Side-chain chemistry at a nanobody interface with a DUF721 protein

The starting design is a nanobody that lies against a mostly helical surface of a DUF721 domain-containing protein from Calditrichota. All structures and outcomes described here are predictions from modelling, and none has been checked by experiment.

Target sequence: MMARHRRTEKHIRDVLLGLFKQMGMKERFEENLSIAFWDVTVGKEIARHTEPYKVADGILFVRVDNDVWRTELTYMKNEILHKLNRKIGKKAITEIKFY

Starting nanobody: QVQLVESGGGLVQPGGSLRLSCAASGFTFFVPVQSWVRQAPGEGFEWVSSIIRANRTFDGDSAKGRFTTSRDDAKNTLYLQMSNLQPEDTGVYYCATIYVDESDDLYVSWGQGTQVTVSS

The two are predicted to dock like this:
């Protein structure tokens, strides 16, 4: 089966869910998609200074390696949240905490 | 575009081991998720495992305790180390890769699969 989707976020989410729907881990997998999509969402430069390490109760926890980026990312939080949830295809993450 | 080639399948006896490989090639920047799935004759697909960020693995029930998923970034290769194989593990094993192109669109790609046969 070849991937044919160069599609909207809804189509990609449906393919992902269809592929893994029998996992029995759907909730856990969907939350972890925020970790999976972190790098592509924030870009290479920010990714070099951050490490998403946990998701719990819709909160994504991210370690940041310096105070300047921690401050900047805090101001960008809502934009990052929207982009992550768009790639996931649903509102899986409601909050990001930077440490 | 990522292209995927699975290998390492074969015929083994019950209790045996195999290491499957999935070699990725192409000009992709980010690969958020890579997965192993399998299909037994006459059945649908079953999720085996997934790996994200090269170090977070998620195992399906059939894989827990017996299969280990890993990735070698230098070789762009995903591995599935299978041990204590049983006849019910027989099937075609595919790697599925989710990747992002330059337009920030998500794609799913599958390889051709590699056959694993477990019989006495």
């Amino acid at each position: 089966m070849m991937a044919r989707h160069r599609r909207t976020e809804k189509h990609i989410r449906d393919v992902l869910l269809g592929l893994f729907k029998q996992m029995g881990m759907k909730e856990r997998f969907e939350e972890n998609l925020s970790i999976a999509f972190w790098d592509v969402t924030v870009g290479k430069e920010i990714a070099r200074h951050t490490e998403p390490y946990k998701v719990a109760d819709g909160i994504l926890f991210v370690r940041v390696d310096n105070d300047v980026w921690r401050t900047e990312l805090t101001y960008m939080k809502n934009e990052i949240l929207h982009k992550l949830n768009r790639k996931i295809g649903k509102k899986a993450i409601t909050e990001i905490k930077f440490y | 575009q990522v292209q995927l080639v699975e290998s390492g399948g074969g015929l083994v006896q019950p209790g045996g081991s195999l290491r499957l490989s999935c070699a990725a090639s192409g000009f992709t920047f980010f690969v958020p998720v890579q997965s192993w799935v399998r299909q037994a004759p006459g059945e649908g697909f079953e999720w085996v495992s997934s790996i994200i960020r090269a170090n977070r693995t998620f195992d399906g029930d059939s894989a827990k305790g017996r299969f280990t998923t890993s990735r070698d970034d230098a070789k762009n290769t995903l591995y599935l180390q299978m041990s204590n194989l049983q006849p019910e593990d027989t099937g075609v094993y595919y790697c599925a890769t989710i990747y992002v192109d330059e337009s920030d669109d998500l794609y799913v790609s599958w390889g051709q699969g590699t056959q694993v046969t477990v019989s006495s």

Residues are numbered sequentially along each chain, without an antibody numbering scheme. In CDR1, the binder's Phe30 rests on target Asp39 and Val40, and its Pro32 on target Ala36 and Phe37. In CDR2, Ile52 covers target Asn32, Ile35 and Ala36, while Arg53 forms salt bridges with target Asp39 and Glu51. CDR3 reaches target Leu16, Val40 and Lys87, and framework Trp47 meets target Phe20, Met23 and Met25.

Each round makes substitutions in the template, meaning the best binder so far, and is judged against it.

1. With R56L + I98L in place, predicted binding stays about level. In CDR2, Leu56 keeps the arginine's contact with target Ile35 but cannot supply its hydrogen bond to the backbone of target Tyr53. In CDR3, Ile98 touches target Leu16, whereas Leu98 finds no lasting partner. These losses appear to cost little, and the template is unchanged.

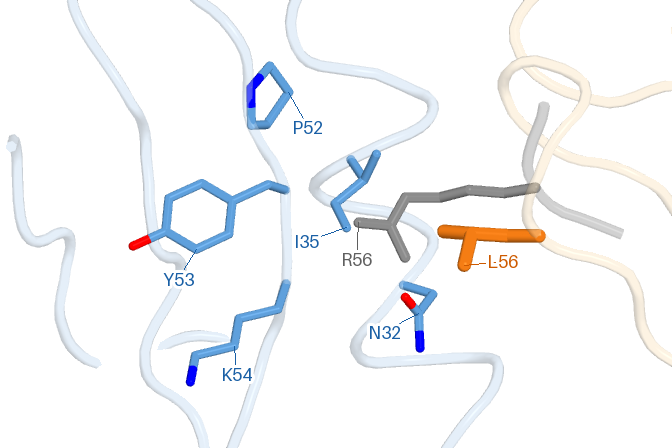
R56L near target Asn32, Ile35 and Tyr53, with the old side chain in gray, the new one in orange and target residues in blue. The close-ups each come from a single predicted structure, whose polar contacts are dashed; some don't hold up in repeat predictions, and the text doesn't count them.

2. For P32L + S50A + I98L + V100I, the prediction is much stronger binding. Leu32 in CDR1 trades the proline's contacts with target Ala36 and Phe37 for Leu16. Ala50 in CDR2 settles against target Met23, where serine only grazed Phe20 and Phe29. Leu98 reaches target Val15 as well as Leu16, and Ile100 stays on target Val40. The binder shifts, and its Arg53 gains a hydrogen bond to the backbone of target Ala47. A better fit between nonpolar surfaces is a plausible cause, though no single substitution can be credited. All four enter the template.

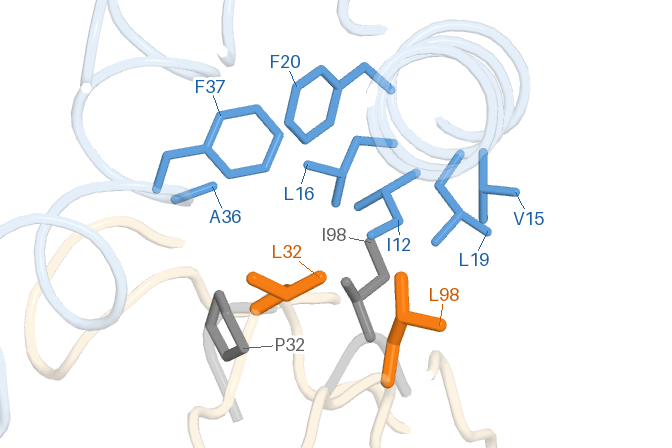
P32L and I98L with target Val15, Leu16, Ala36 and Phe37.

3. The R53Y + F58S + I100V variant is expected to bind far worse and is dropped. It has no reliable modelled pose, so only the old contacts can guide us. The binder's Arg53 pairs with target Asp39 and hydrogen-bonds to the backbone of Ala47 and Thr50, a network that uncharged tyrosine is unlikely to reproduce. Serine also removes the CDR2 ring lying on target Met25 and Asn32. Position 100, over target Val40, merely returns to its starting residue.

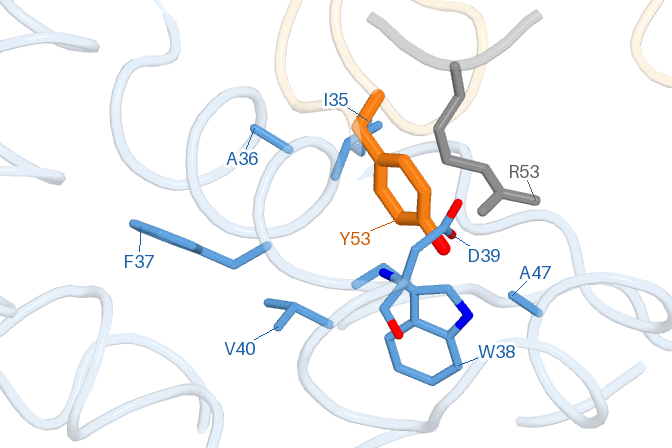
R53Y laid onto the template's pose, near target Ile35, Asp39 and Ala47.

4. For L32M + R56L + D59G + L98I, the predicted outcome is a large loss of affinity. Met32 moves from target Leu16 to Ile12 and Phe37, and Ile98 exchanges target Val15 for Leu19. Leu56 lies on target Asn32 and Ile35. It escapes the arginine's like-charge neighbour, target Arg28, but gives up a salt bridge to Glu31 and the bond to Tyr53. Position 59 is marginal either way. The binder's Ala50 also leaves target Met23, so the cost may be spread over several sites. The template stays.

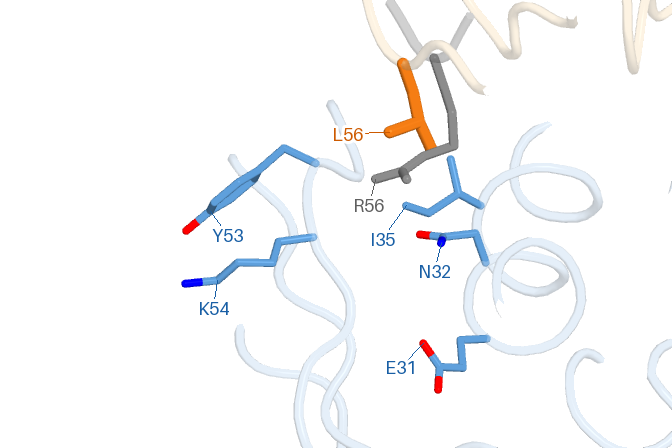
R56L beside target Glu31, Asn32, Ile35 and Tyr53.

5. In silico, the affinity of F29E + I100M + D104Y declines sharply, and the template stays. Glu29 in CDR1 forms a salt bridge with target Lys44 in place of a backbone hydrogen bond. Met100 keeps the contact with target Val40, and Tyr104 in CDR3 joins it, where aspartate had only glancing contacts. Meanwhile, binder Phe30, Leu32 and Leu98 lose target Gly43, Leu16 and Val15, respectively. A new salt bridge need not compensate for looser packing elsewhere.

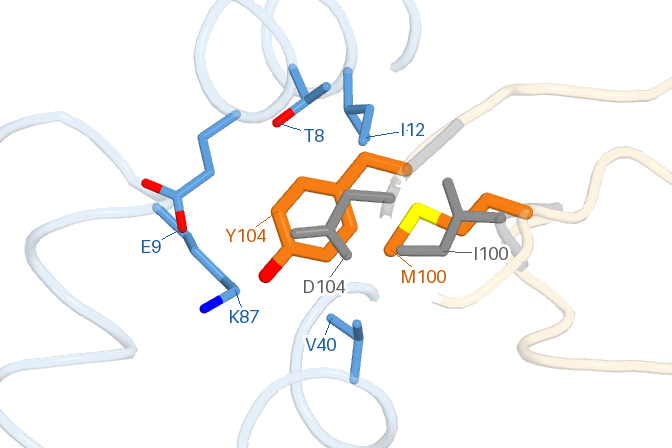
D104Y and I100M near target Ile12, Val40 and Lys87.

6. After V31N + R53P + R56L + F58L, predicted affinity is much lower. No dependable pose emerges, and the variant is discarded. The binder's Val31 only skims target Ala36, but the other substitutions remove both CDR2 arginines and the ring over target Met25 and Asn32. Proline cannot replace the link from Arg53 to target Asp39, and it may also distort the loop.

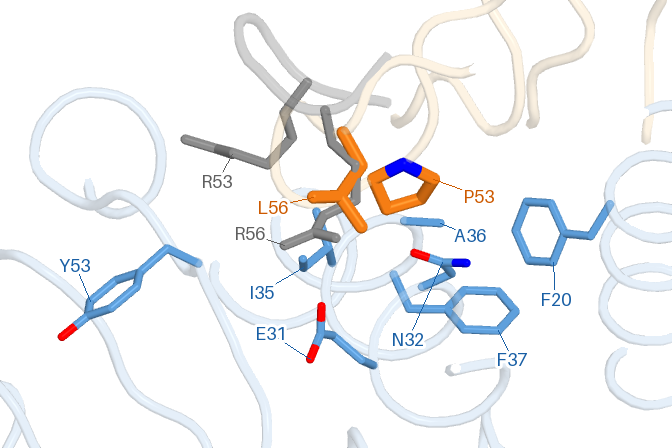
R53P and R56L laid onto the template's pose, near target Glu31, Asn32, Ile35 and Tyr53.

7. With F29P + N55G + L106K in place, predicted binding rises. None of the new residues holds a steady contact. Position 29 loses its backbone bond to target Lys44, position 55 in CDR2 its hydrogen bond to target Glu51, and position 106 in CDR3 its packing on target Ile12 and Val15. The binder shifts, however, bringing its Ala96 onto target Leu16, Leu98 onto target Phe20 and Arg56 into a hydrogen bond with target Asn32. The benefit may come from this reseating, since the local contacts do not explain it. All three are carried forward.

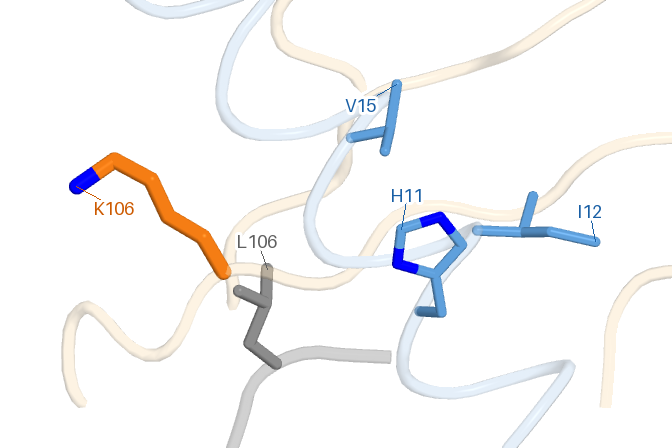
L106K beside target His11, Ile12 and Val15.

8. For L32F + A54N + V108Y, the model calls binding greatly weakened. Phe32 adds target Ala36 to the leucine's contact with Phe37. Asn54 in CDR2 meets target Ile35 and bonds to the Tyr53 backbone, where alanine hardly reached the target. Tyr108 in CDR3 keeps target Arg13, Leu16 and Leu17 but swaps Phe20 for Glu9, and binder Arg56 loses its bond to target Asn32. The larger side chains may fit less well despite their added contacts. None is retained.

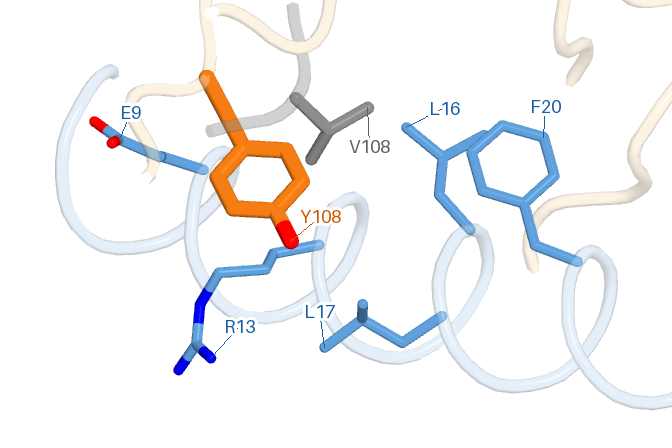
V108Y among target Glu9, Arg13, Leu16, Leu17 and Phe20.

9. The F30K + A54T variant is predicted to bind far worse and is set aside. The model cannot place it with confidence. In the template, Phe30 spreads across target Asp39, Val40, Gly43 and Lys44, while Ala54 only brushes target Glu51 and Pro52. Losing the ring is the likelier cause, since lysine offers no flat face and would bring positive charge near target Lys44.

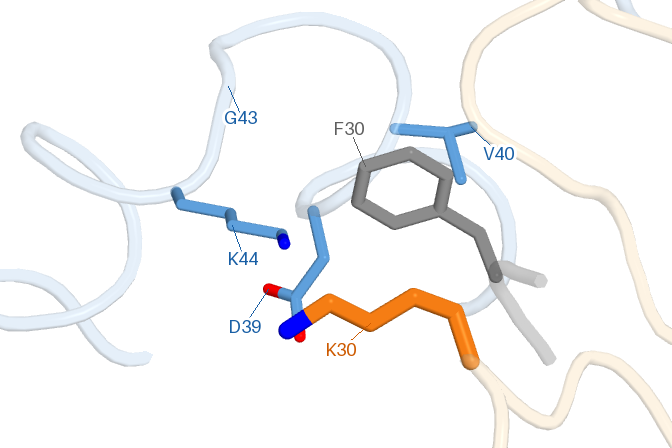
F30K with target Asp39, Val40, Gly43 and Lys44.

10. For F30S + S35W + D59E, the expected outcome is a steep loss of affinity. Ser30 keeps only target Val40 from the patch that phenylalanine covered. At the end of CDR1, Trp35 contacts target Leu16 instead of the serine's partner, Phe20. Position 59 has no stable contact before or after. Both the uncovered patch and the added bulk could contribute, and the template stands.

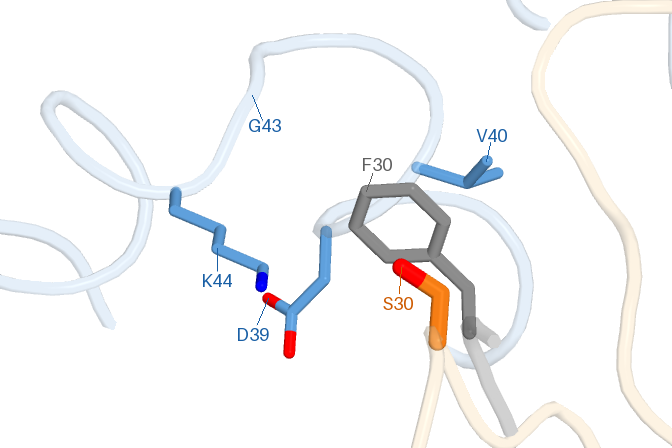
F30S facing target Asp39, Val40, Gly43 and Lys44.

11. In silico, the affinity of F30G + S35K falls well below the template's. The variant lacks a trustworthy pose and is not kept. Glycine leaves no side chain to cover target Val40 and Gly43, and lysine puts a long, charged group where serine sits against target Phe20. Either could be costly.

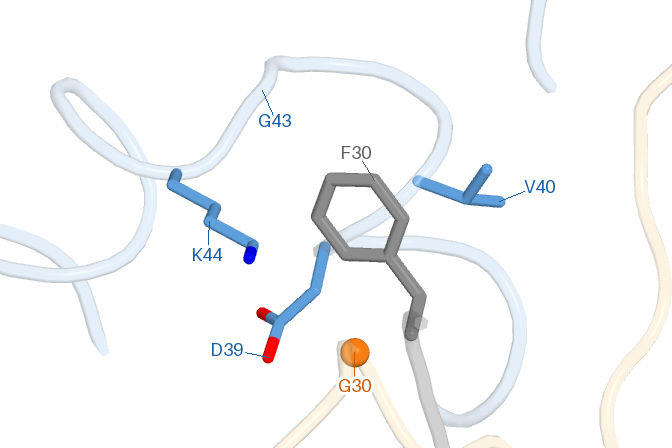
F30G laid onto the template's pose, near target Asp39, Val40, Gly43 and Lys44.

12. After P29F + G55N + L98D + V108E, modelled affinity is far lower. The restored Phe29 and Asn55 make no persistent contacts, like the residues they replace. Asp98 leaves target Phe20 for Ile12. Glu108 abandons target Arg13, Leu16, Leu17 and Phe20, making only a backbone hydrogen bond with Arg6. The binder shifts, and its Arg53 loses a salt bridge to target Glu51. Carboxylates are costly to bury, which probably makes them poor partners for this greasy helix face. The template is kept.

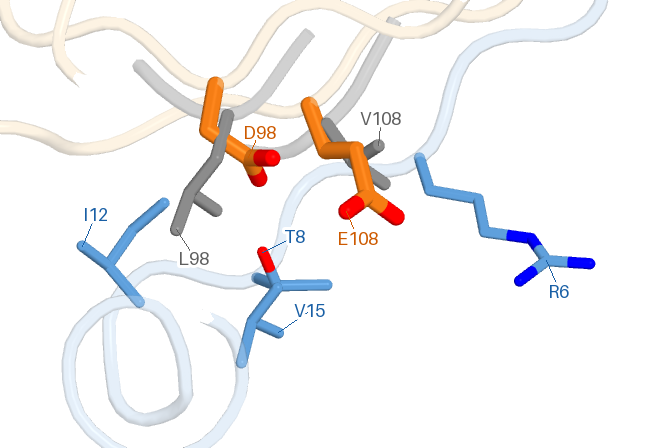
V108E and L98D, with the template laid onto the new pose, near target Arg6, Ile12 and Val15.

13. With F30H + S35K + L98V in place, predicted binding falls steeply. No convincing pose is found, and the template stands. Histidine offers a smaller, more polar ring to the patch around target Val40. Lys35 and the shorter Val98 alter two residues that touch target Phe20, so the individual effects cannot be separated.

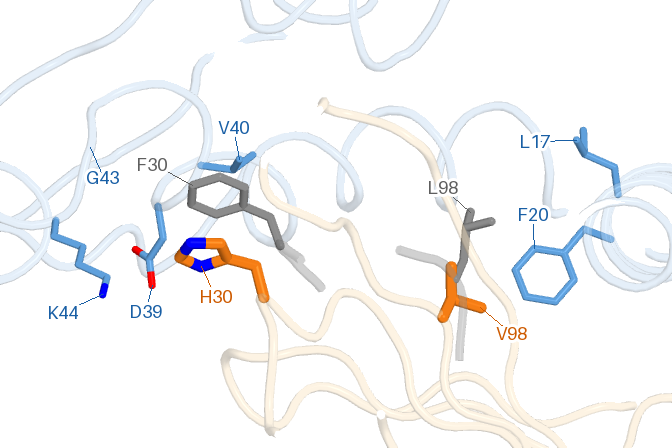
F30H and L98V with target Phe20, Asp39, Val40, Gly43 and Lys44.

14. For R56L + T97N, the computed call is improved binding. Leu56 replaces the arginine's hydrogen bonds to target Asn32 and the Tyr53 backbone with packing on Asn32 and Ile35. Position 97 in CDR3 only grazes target Phe20 before and after. Nonpolar contact with target Ile35 may help, but R56L also appears in the level result of round 1 and the losses of rounds 4 and 6. Its value may depend on context, or Asn97 may act indirectly. Both join the template.

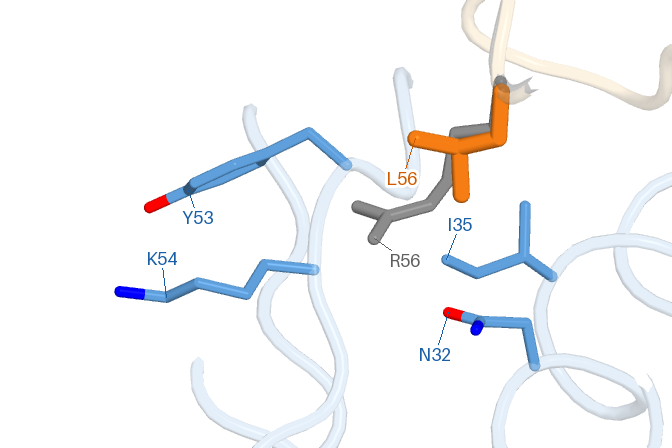
R56L with target Asn32, Ile35 and Tyr53.

15. The I52E + A96V + D104E variant is expected to bind much worse and is dropped. Its pose is too uncertain to read. Glu52 puts a charge where isoleucine lies on target Phe29, Ile35 and Ala36, the most obvious mismatch. Valine could also crowd the CDR3 contact between Ala96 and target Leu16, while Glu104 lengthens the side chain that pairs with target Lys87.

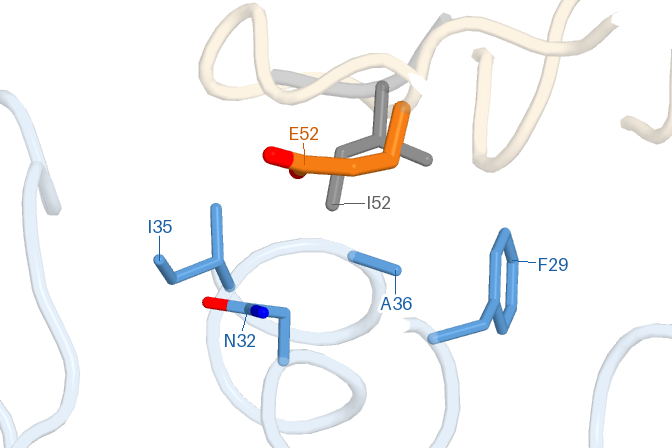
I52E laid onto the template's pose, near target Phe29, Ile35 and Ala36.

16. For L32Y + R53G + T57Y, the predicted outcome is a large loss of affinity. Again no firm pose emerges, and the template stays. Glycine erases the links from Arg53 to target Asp39, Ala47 and Thr50. Tyrosine adds bulk both at Leu32, which touches target Phe37, and at Thr57 in CDR2, whose backbone bonds to target Arg28. Losing the arginine is a likely contributor, as in rounds 3 and 6.

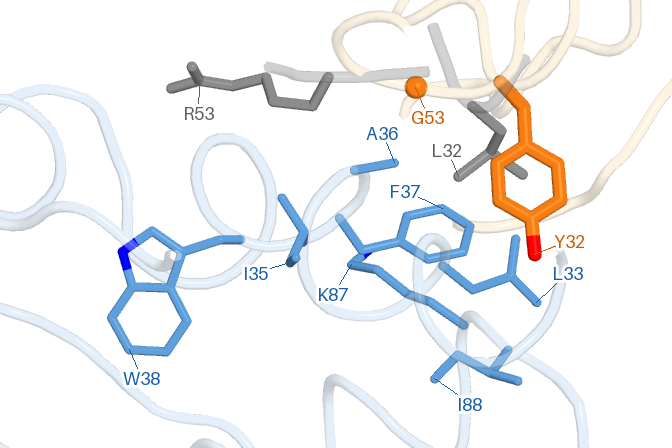
R53G and L32Y near target Ile35, Ala36, Phe37 and Trp38.

The best design overall comes from round 14 and carries F29P + P32L + S50A + N55G + R56L + T97N + I98L + V100I + L106K. It is predicted to bind far better than the starting nanobody, through a confidently modelled interface.

Final nanobody: QVQLVESGGGLVQPGGSLRLSCAASGFTPFVLVQSWVRQAPGEGFEWVSAIIRAGLTFDGDSAKGRFTTSRDDAKNTLYLQMSNLQPEDTGVYYCANLYIDESDDKYVSWGQGTQVTVSS

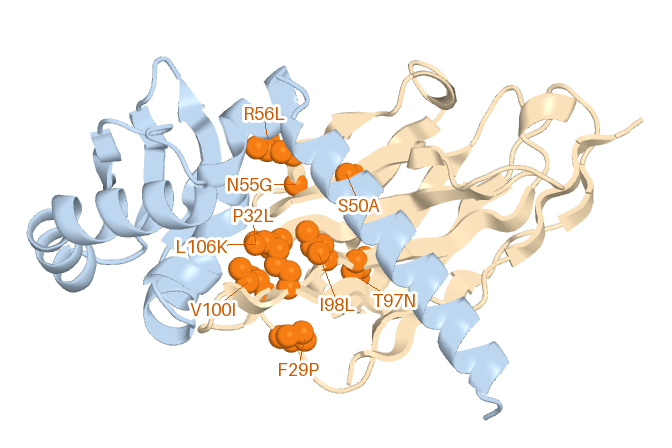
The final complex, with the target in pale blue, the binder in pale orange and side chains that differ from the start as orange spheres.

The predictions favor broad nonpolar coverage of this target, supported by a few polar anchors. On the helix bearing target Ile12, Leu16 and Phe20, they favor the binder's modest aliphatic side chains Ala96, Leu98 and Val108, alongside framework Val37, Phe45 and Trp110. Small residues suit binder positions 35 and 50, against target Phe20 and Met23. Along the stretch from target Phe29 to Val40, the preferred binder has aliphatic Leu32, Ile52, Leu56 and Ile100, with aromatic Phe58.

The most consistent preferences are for binder Phe30, lying over target Val40 and Gly43, and binder Arg53, pairing with target Asp39 and nearby backbone. Every variant replacing either is predicted to bind far worse, although each also carries other substitutions. Binder Asp104 adds a salt bridge to target Lys87, while positions 29, 55 and 106 seem to need no direct contact. The predictions argue against charges at binder positions 35, 52, 98 and 108, and against bulkier side chains at 32, 35 and 108.